Student: The target is an acetyltransferase (GNAT) family protein from Nocardioides.

Target sequence: MLVELATHENSAHAVQASTEAWRRMLAHPAVVVLIAYVGEQPVGYVSGIRQLNLWVGEDIFAMDDLYVRAKARDRGIGGRLMAALAEFAAESDLLVTWGVREDNDAGHRFYRRLGATLRTKIVASWQPHAYRAYLDARS

Starting minibinder: LLKIVAHLVSKLLKSGLGPTLTNDDDDDDDVLIIVQLQAVRDGDDVSIVVELRVYGLDDDSPPVRYRAVVPGDDDDDDADARAAFARLERRR

This is the structural model for those sequences.
Amino acid sequence: MLVELATHENSAHAVQASTEAWRRMLAHPAVVVLIAYVGEQPVGYVSGIRQLNLWVGEDIFAMDDLYVRAKARDRGIGGRLMAALAEFAAESDLLVTWGVREDNDAGHRFYRRLGATLRTKIVASWQPHAYRAYLDARS
Amino acid sequence: LLKIVAHLVSKLLKSGLGPTLTNDDDDDDDVLIIVQLQAVRDGDDVSIVVELRVYGLDDDSPPVRYRAVVPGDDDDDDADARAAFARLERRR
Repeated sequence: MLVELATHENSAHAVQASTEAWRRMLAHPAVVVLIAYVGEQPVGYVSGIRQLNLWVGEDIFAMDDLYVRAKARDRGIGGRLMAALAEFAAESDLLVTWGVREDNDAGHRFYRRLGATLRTKIVASWQPHAYRAYLDARS
Repeated sequence: LLKIVAHLVSKLLKSGLGPTLTNDDDDDDDVLIIVQLQAVRDGDDVSIVVELRVYGLDDDSPPVRYRAVVPGDDDDDDADARAAFARLERRR
């Protein structure tokens, strides 16, 4: 599902959490955040991390989130955010990569319109409880 | 930091620095501004580079770009926002 940007309706509670999270993310020099405002209202954002990809041997931009409020989605704001991200990425010819859930059909259509290549792969994760169990069993 | 960004956006809209200044017709209250935030390390200090792209209603024109560097400390937000706005400079 899409990650939702807190609106002003819940701003006091959501803003406090977002402010602390944003502060910690922006303490990392590799993090880039773009925020779209219509008037004085934040309506969407895109974020990610510039990182060295060991398989490519060059920096890439690992996009983490692209979100646009449902009420603002008919205005092409997602496209504008991605265009701004592309301008940033073009400064260093960065490959931009991200994941999208298989059931997110609207996202797939949007990303294909951008010219992105969508490929299916199995993504694995190894939670601490699982790899600790694995280590214990090897004794 | 988000308060500083919101303040910069509000000041920019009120100062009339965006492309919509040339149009006094109806329905110009929806200016799109995209704010790019990136931390930059300068010696021992971390600063936030804030770049604003102000889009007019005309999709053919490039956005008007502004850049400011904001200290990463939790100082007085109002004073920091005014200092950042005073150092806002147009870029290409």

Tutor: Every structure and binding outcome here is computed, not measured.

Student: What affinity change is expected from mutating the binder's alanine 6 to leucine, valine 9 to leucine, lysine 14 to glycine and leucine 32 to arginine?

Tutor: A large predicted decrease. Originally, Val9 rests on the target's Tyr37 and Leu32 on its Arg80, but the variant has no reliable pose. Arginine beside arginine may repel, and glycine may loosen the binder's helix, though neither is tested alone. We keep the start as the working design.

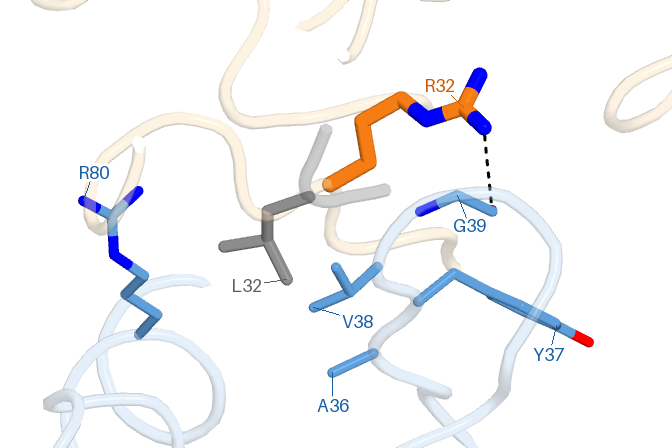
Leucine 32 to arginine near target Val38 and Arg80, with the old side chain gray, the new one orange and the target blue. Throughout, dashed lines are the polar contacts of just the one model drawn; the text goes by what most predictions agree on, which may be fewer bonds.

Student: Up, down or flat: how do leucine 1 to methionine, valine 31 to isoleucine and glycine 72 to leucine affect binding?

Tutor: Sharply up, by prediction. Met1 keeps the contact with target Leu26, and Ile31 keeps the backbone hydrogen bond to target Gly39. Leu72 gives a previously detached loop a nonpolar contact with Ala27 on a target helix, while the binder's Gln38 gains a hydrogen bond to the backbone of target Pro29. These additions plausibly help, but the credit is shared. This becomes the working design.

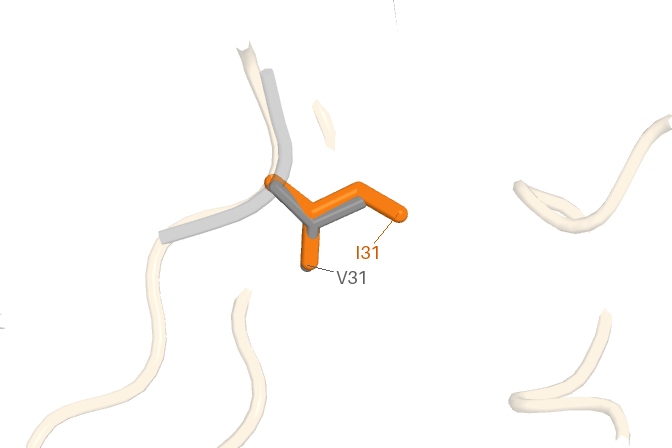
Valine 31 to isoleucine, with no target residue near enough to draw.

Student: With methionine 1 to phenylalanine, valine 5 to alanine and glutamine 36 to leucine, does it bind more tightly?

Tutor: No, predicted binding is much weaker. Phe1 adds target Ala27, Ala5 still meets target Tyr37, and Leu36 extends from target Leu34 to Val32 and Phe88. However, the binder loses Gln38's hydrogen bond and the packing of Ile48 and Leu72, and its Glu51 approaches the like-charged target Glu91. Local gains seem to come at the expense of the overall fit.

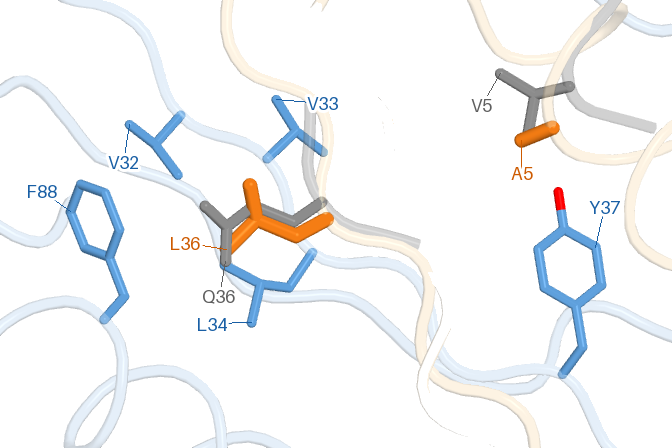
Glutamine 36 to leucine and valine 5 to alanine, with target Val32, Leu34, Tyr37 and Phe88.

Student: Take leucine 2, glutamine 38 and alanine 39 each to tyrosine, plus isoleucine 48 to alanine. Better, worse or equivalent?

Tutor: A worse binder, as modelled. Tyr2 shifts from the target's Trp22 to its Leu2. Tyr39 hydrogen-bonds to the backbone of target Leu26, but Tyr38 loses the bond to Pro29, and Ala48 appears too short to reach Leu26. The binder's Leu72 also leaves target Ala27.

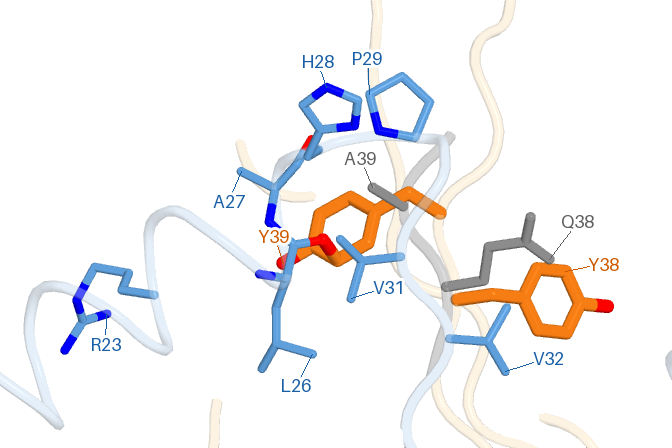
Alanine 39 and glutamine 38 to tyrosine, with target Leu26, Ala27, Pro29 and Val32.

Student: Is binding lower or higher after methionine 1 to tryptophan, serine 10 to glycine, isoleucine 33 to glutamate and arginine 41 to leucine?

Tutor: Far lower in the prediction, with no dependable pose. In the working design, Ser10 hydrogen-bonds to target Glu40, Met1 and Arg41 touch target Leu26 and Pro29, and Ile33 pairs with the backbone of target Tyr37. Glycine removes the hydroxyl, and glutamate may be costly in a paired strand, but the cause is unresolved.

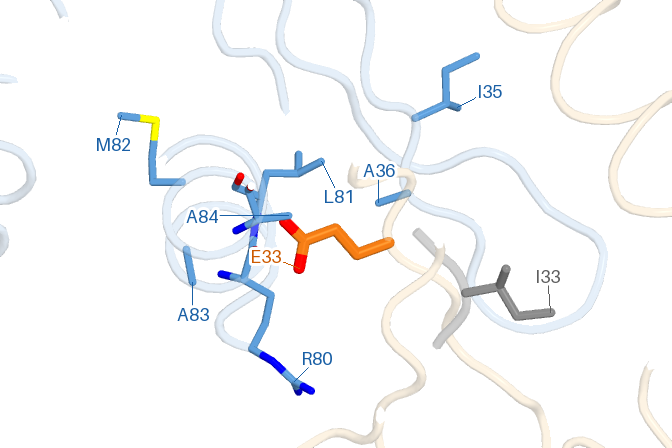
Isoleucine 33 to glutamate, laid onto the earlier design's pose, with target Ile35, Ala36 and Arg80.

Student: What follows from valine 5 to glutamate, leucine 13 to alanine, leucine 32 to glutamine and leucine 37 to isoleucine?

Tutor: Decline, computationally. Gln32 gains hydrogen bonds to target Arg75 and Arg80, and Glu5 moves from target Tyr37 to Ile35. Ala13 largely gives up leucine's packing on target Gly39 and Glu40. Ile37 keeps its backbone pairing, but both it and Ile48 lose target Leu26. The new polar bonds apparently fail to repay the lost packing.

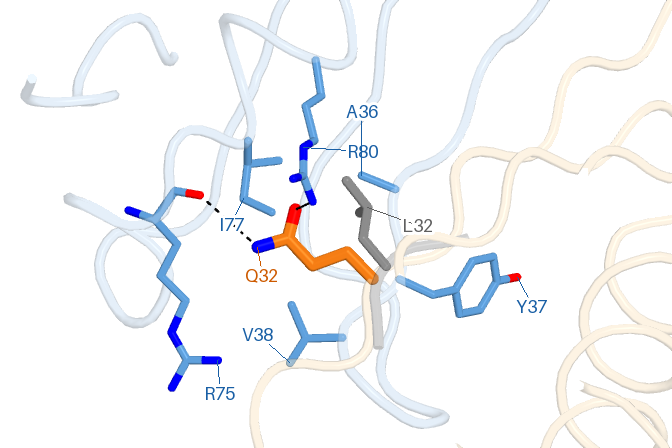
Leucine 32 to glutamine, with target Arg75, Ile77 and Arg80.

Student: How should affinity change with alanine 39 to serine, isoleucine 48 to arginine and aspartate 73 to glutamate?

Tutor: A decrease is expected. Ser39 retains target Pro29 but loses Ala27, Arg48 moves from target Leu26 to Ala27, and Glu73 loses a faint contact with target Arg23. The binder's Gln38 and Leu72 lose their holds too. Polar replacements may suit this mostly nonpolar patch poorly.

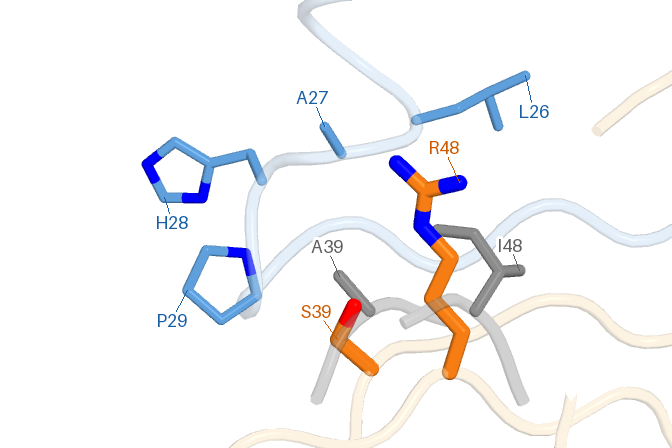
Alanine 39 to serine and isoleucine 48 to arginine, with target Leu26, Ala27 and Pro29.

Student: Now combine alanine 39 to serine and isoleucine 48 to arginine with aspartate 30 to valine and isoleucine 33 to leucine. Up, down or flat?

Tutor: Steeply down, as computed. This time Ser39 hydrogen-bonds to the backbone of target Leu26, and Arg48 packs against that residue. Leu33 adds packing on target Tyr37, while Val30 loses aspartate's marginal contacts. Gln38 again lets go of target Pro29 and Val32. That recurring loss may matter, but it doesn't explain the larger drop.

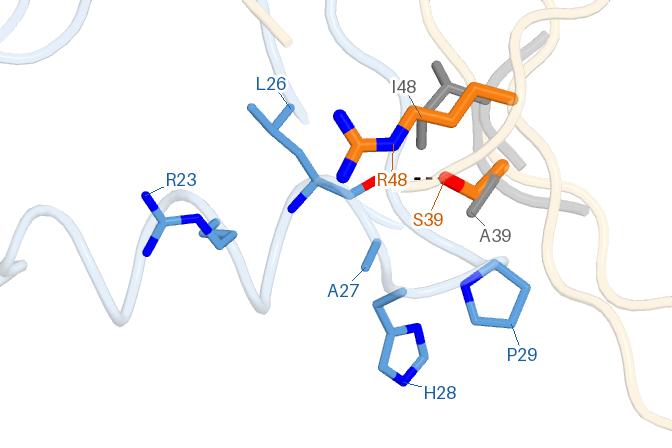
Alanine 39 to serine and isoleucine 48 to arginine, with target Arg23, Leu26 and Ala27.

Student: Do glutamine 38 to phenylalanine, arginine 41 to valine and leucine 72 to tryptophan tighten binding?

Tutor: No, it is predicted to weaken. Trp72 spreads from target Ala27 onto Arg23 and Leu26, and Val41 still touches target Pro29. Phe38, however, only grazes target Val32 and has no side-chain donor for Pro29's backbone. As with tyrosine, a ring seems a poor substitute for the amide.

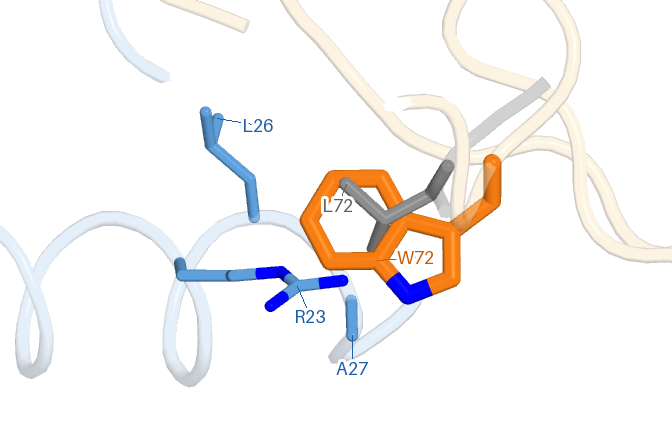
Leucine 72 to tryptophan, with target Arg23, Leu26 and Ala27.

Student: How do you rate serine 10 to alanine, valine 35 to methionine and arginine 53 to histidine?

Tutor: A worse binder, by prediction. Met35 preserves valine's backbone pairing with target Ile35 and its packing on Tyr37. Ala10 cannot hydrogen-bond to target Glu40, and His53, shorter and mostly neutral, loses the salt bridge to target Glu87 and the packing on Ala84. Leaving these acidic residues with fewer partners is a likely cost.

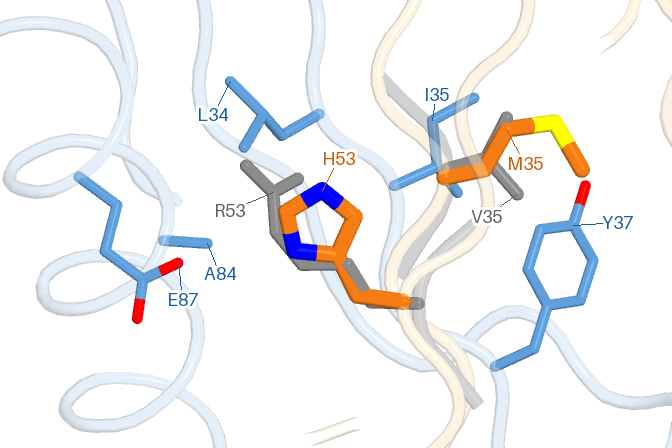
Valine 35 to methionine and arginine 53 to histidine, with target Ile35, Tyr37, Ala84 and Glu87.

Student: Lower or higher after valine 5 to leucine, aspartate 30 to glutamine and valine 35 to glutamate?

Tutor: Modelled binding is much lower, and no trustworthy pose emerges. Both valines lie against target Tyr37 in the working design, whereas Asp30 only skims the target. Burying a charge at binder position 35 could be the trouble, although crowding by Leu5 is also possible.

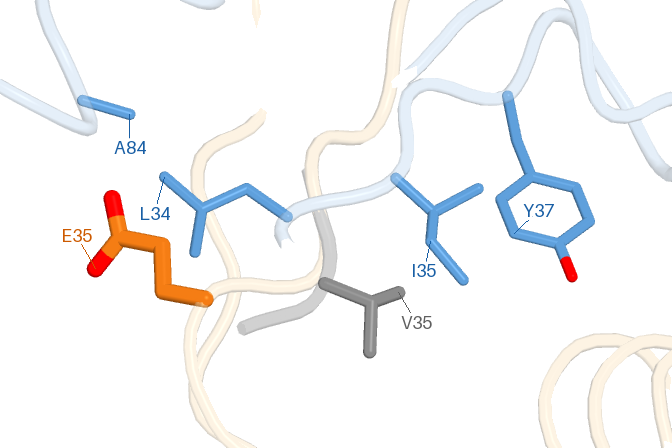
Valine 35 to glutamate, with target Leu34, Ile35 and Tyr37.

Student: A verdict on isoleucine 33 to valine, glutamine 36 to valine and arginine 65 to alanine?

Tutor: Decline, says the prediction. Val33 keeps the backbone pairing with target Tyr37, and Val36 still meets target Leu34. Ala65 forfeits a salt bridge to target Glu87, a plausible penalty. Elsewhere, the binder's Gln38 loses its hydrogen bond and Arg53 leaves target Ala84.

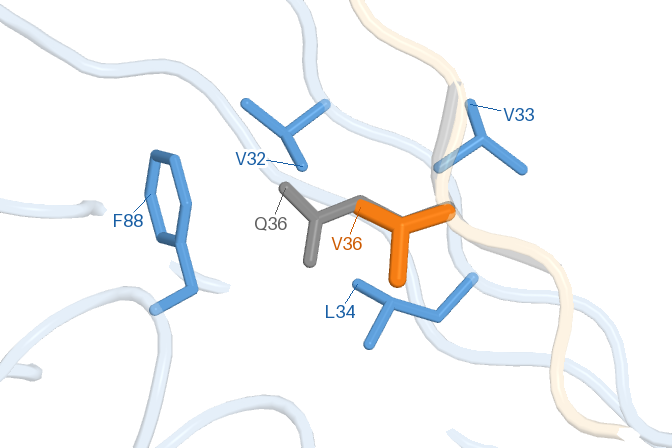
Glutamine 36 to valine, with target Val32, Leu34 and Phe88.

Student: What change is expected from isoleucine 4 to alanine, aspartate 29 to serine, isoleucine 33 to valine and alanine 68 to threonine?

Tutor: A predicted increase. Binder positions 4 and 68 have no lasting target contact before or after, Ser29 brushes target Val38 and Gly39 rather than Val38 and Arg75, and Val33 keeps its pairing. These contacts don't explain the gain, though they suggest Val33 is tolerated. All four mutations enter the working design.

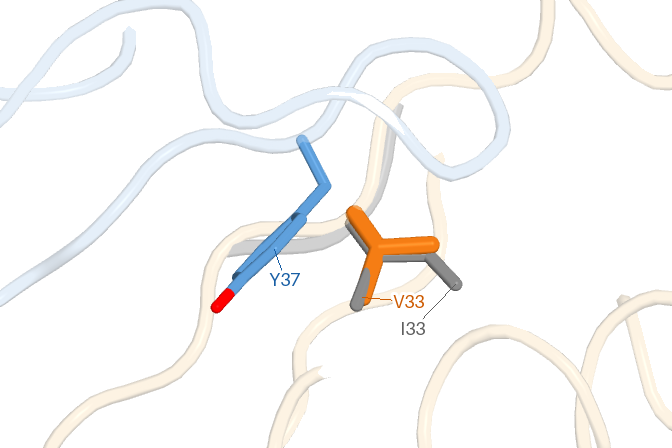
Isoleucine 33 to valine, with target Tyr37.

Student: Up, down or flat for aspartate 28 to tyrosine, valine 35 to alanine and glutamate 51 to aspartate?

Tutor: Up, as modelled. Tyr28 turns a glancing contact with target Gly39 into a backbone hydrogen bond. Ala35 sheds packing on target Ile35 and Tyr37 but stays paired, and position 51 remains off the interface. The binder's Asp59 loses its salt bridge to target Arg80. Added backbone bonding may outweigh the losses, though no mutation is isolated. This is now the working design.

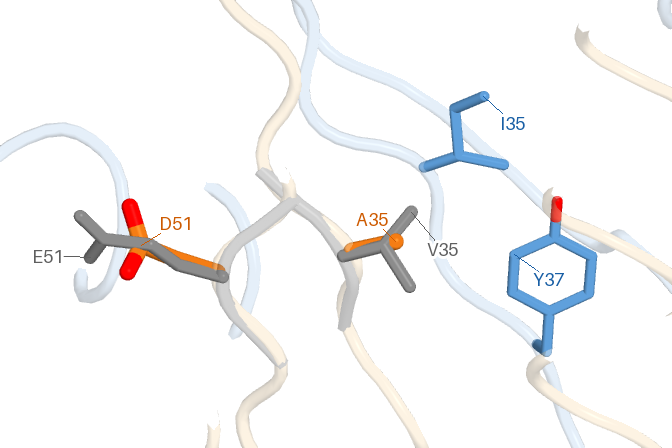
Valine 35 to alanine and glutamate 51 to aspartate, with target Ile35 and Tyr37.

Student: Is binding tighter with tyrosine 28 to serine, leucine 32 to isoleucine and glutamine 38 to tryptophan?

Tutor: No, it is predicted to be far weaker. Ile32 adds target Ile77 alongside Arg80, but Ser28 loses the bond to Gly39, and Trp38 the bond to Pro29. The binder's helix seems to shift, finding new contacts near its start while Ser10 and Leu13 leave target Glu40 and Gly39, respectively.

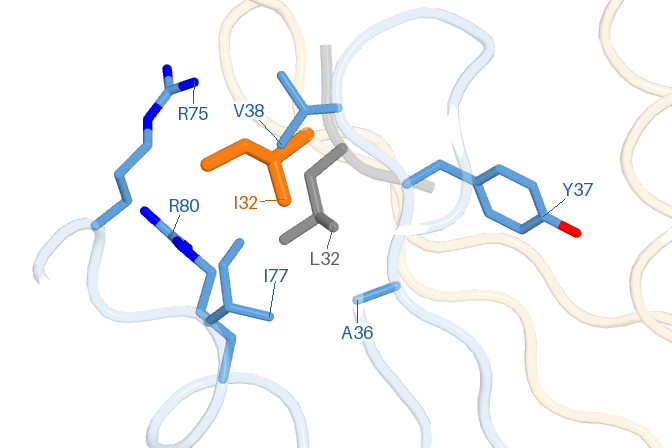
Leucine 32 to isoleucine, with target Val38, Ile77 and Arg80.

Student: Evaluate alanine 35 to leucine, arginine 41 to tyrosine and arginine 65 to phenylalanine.

Tutor: A worse binder, computationally. Tyr41 keeps arginine's contacts with target Ala27 and Pro29, but Phe65 cannot form the salt bridge to target Glu87. Leu35 regains target Tyr37, while the neighboring binder residues Ile34 and Leu37 lose Ala84 and Leu26, perhaps because the extra bulk displaces the strand.

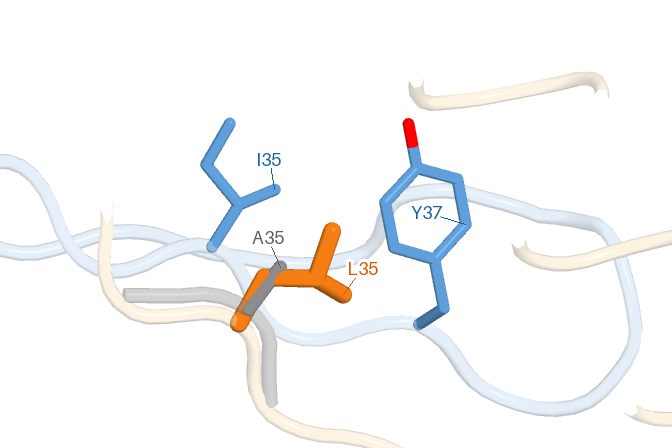
Alanine 35 to leucine, with target Ile35 and Tyr37.

Student: Which design is best overall?

Tutor: The working design that introduces Tyr28, Ala35 and Asp51. It is predicted to bind far better than the start, with a confidently modelled interface.

Final sequence: MLKAVAHLVSKLLKSGLGPTLTNDDDDYSDILVIAQLQAVRDGDDVSIVVDLRVYGLDDDSPPVRYRTVVPLDDDDDDADARAAFARLERRR

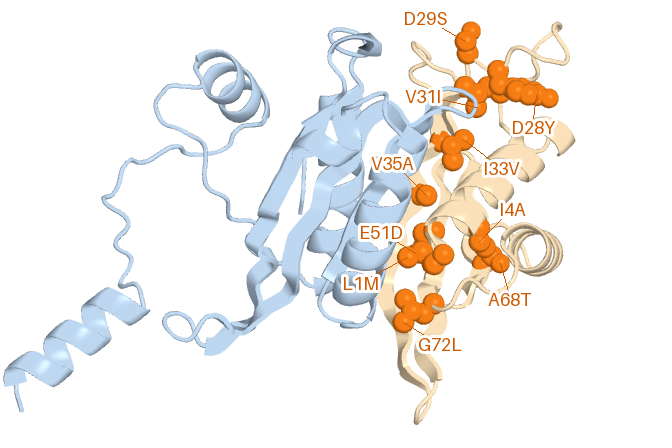
The final complex, with the target pale blue, the binder pale orange and side chains that differ from the start as orange spheres.

Student: What does this target want from a binder?

Tutor: The predictions favor a strand paired along the target's exposed strand: binder positions 31, 33, 35 and 37 bond to the backbones of target Gly39, Tyr37, Ile35 and Val33, with Tyr28 also bonding to Gly39. Nonpolar side chains suit that strand, with a small one at 35 and Ile34 nestled among target Leu34, Ala36, Arg80, Leu81 and Ala84.

Around it, they favor nonpolar binder residues at 1, 37, 39, 48 and 72 over target Leu26 and Ala27, and Val9 and Leu13 against target Tyr37 and Gly39. The favored polar partners are Gln38 for the backbone of target Pro29, Ser10 for Glu40, and Arg53 and Arg65 for Glu87.

Since mutations always come in groups, the cautions are inferences: avoid aromatic rings at binder position 38, charges at 32, 33 or 35, removing either arginine facing Glu87, and bulk that gains a local contact while dislodging others.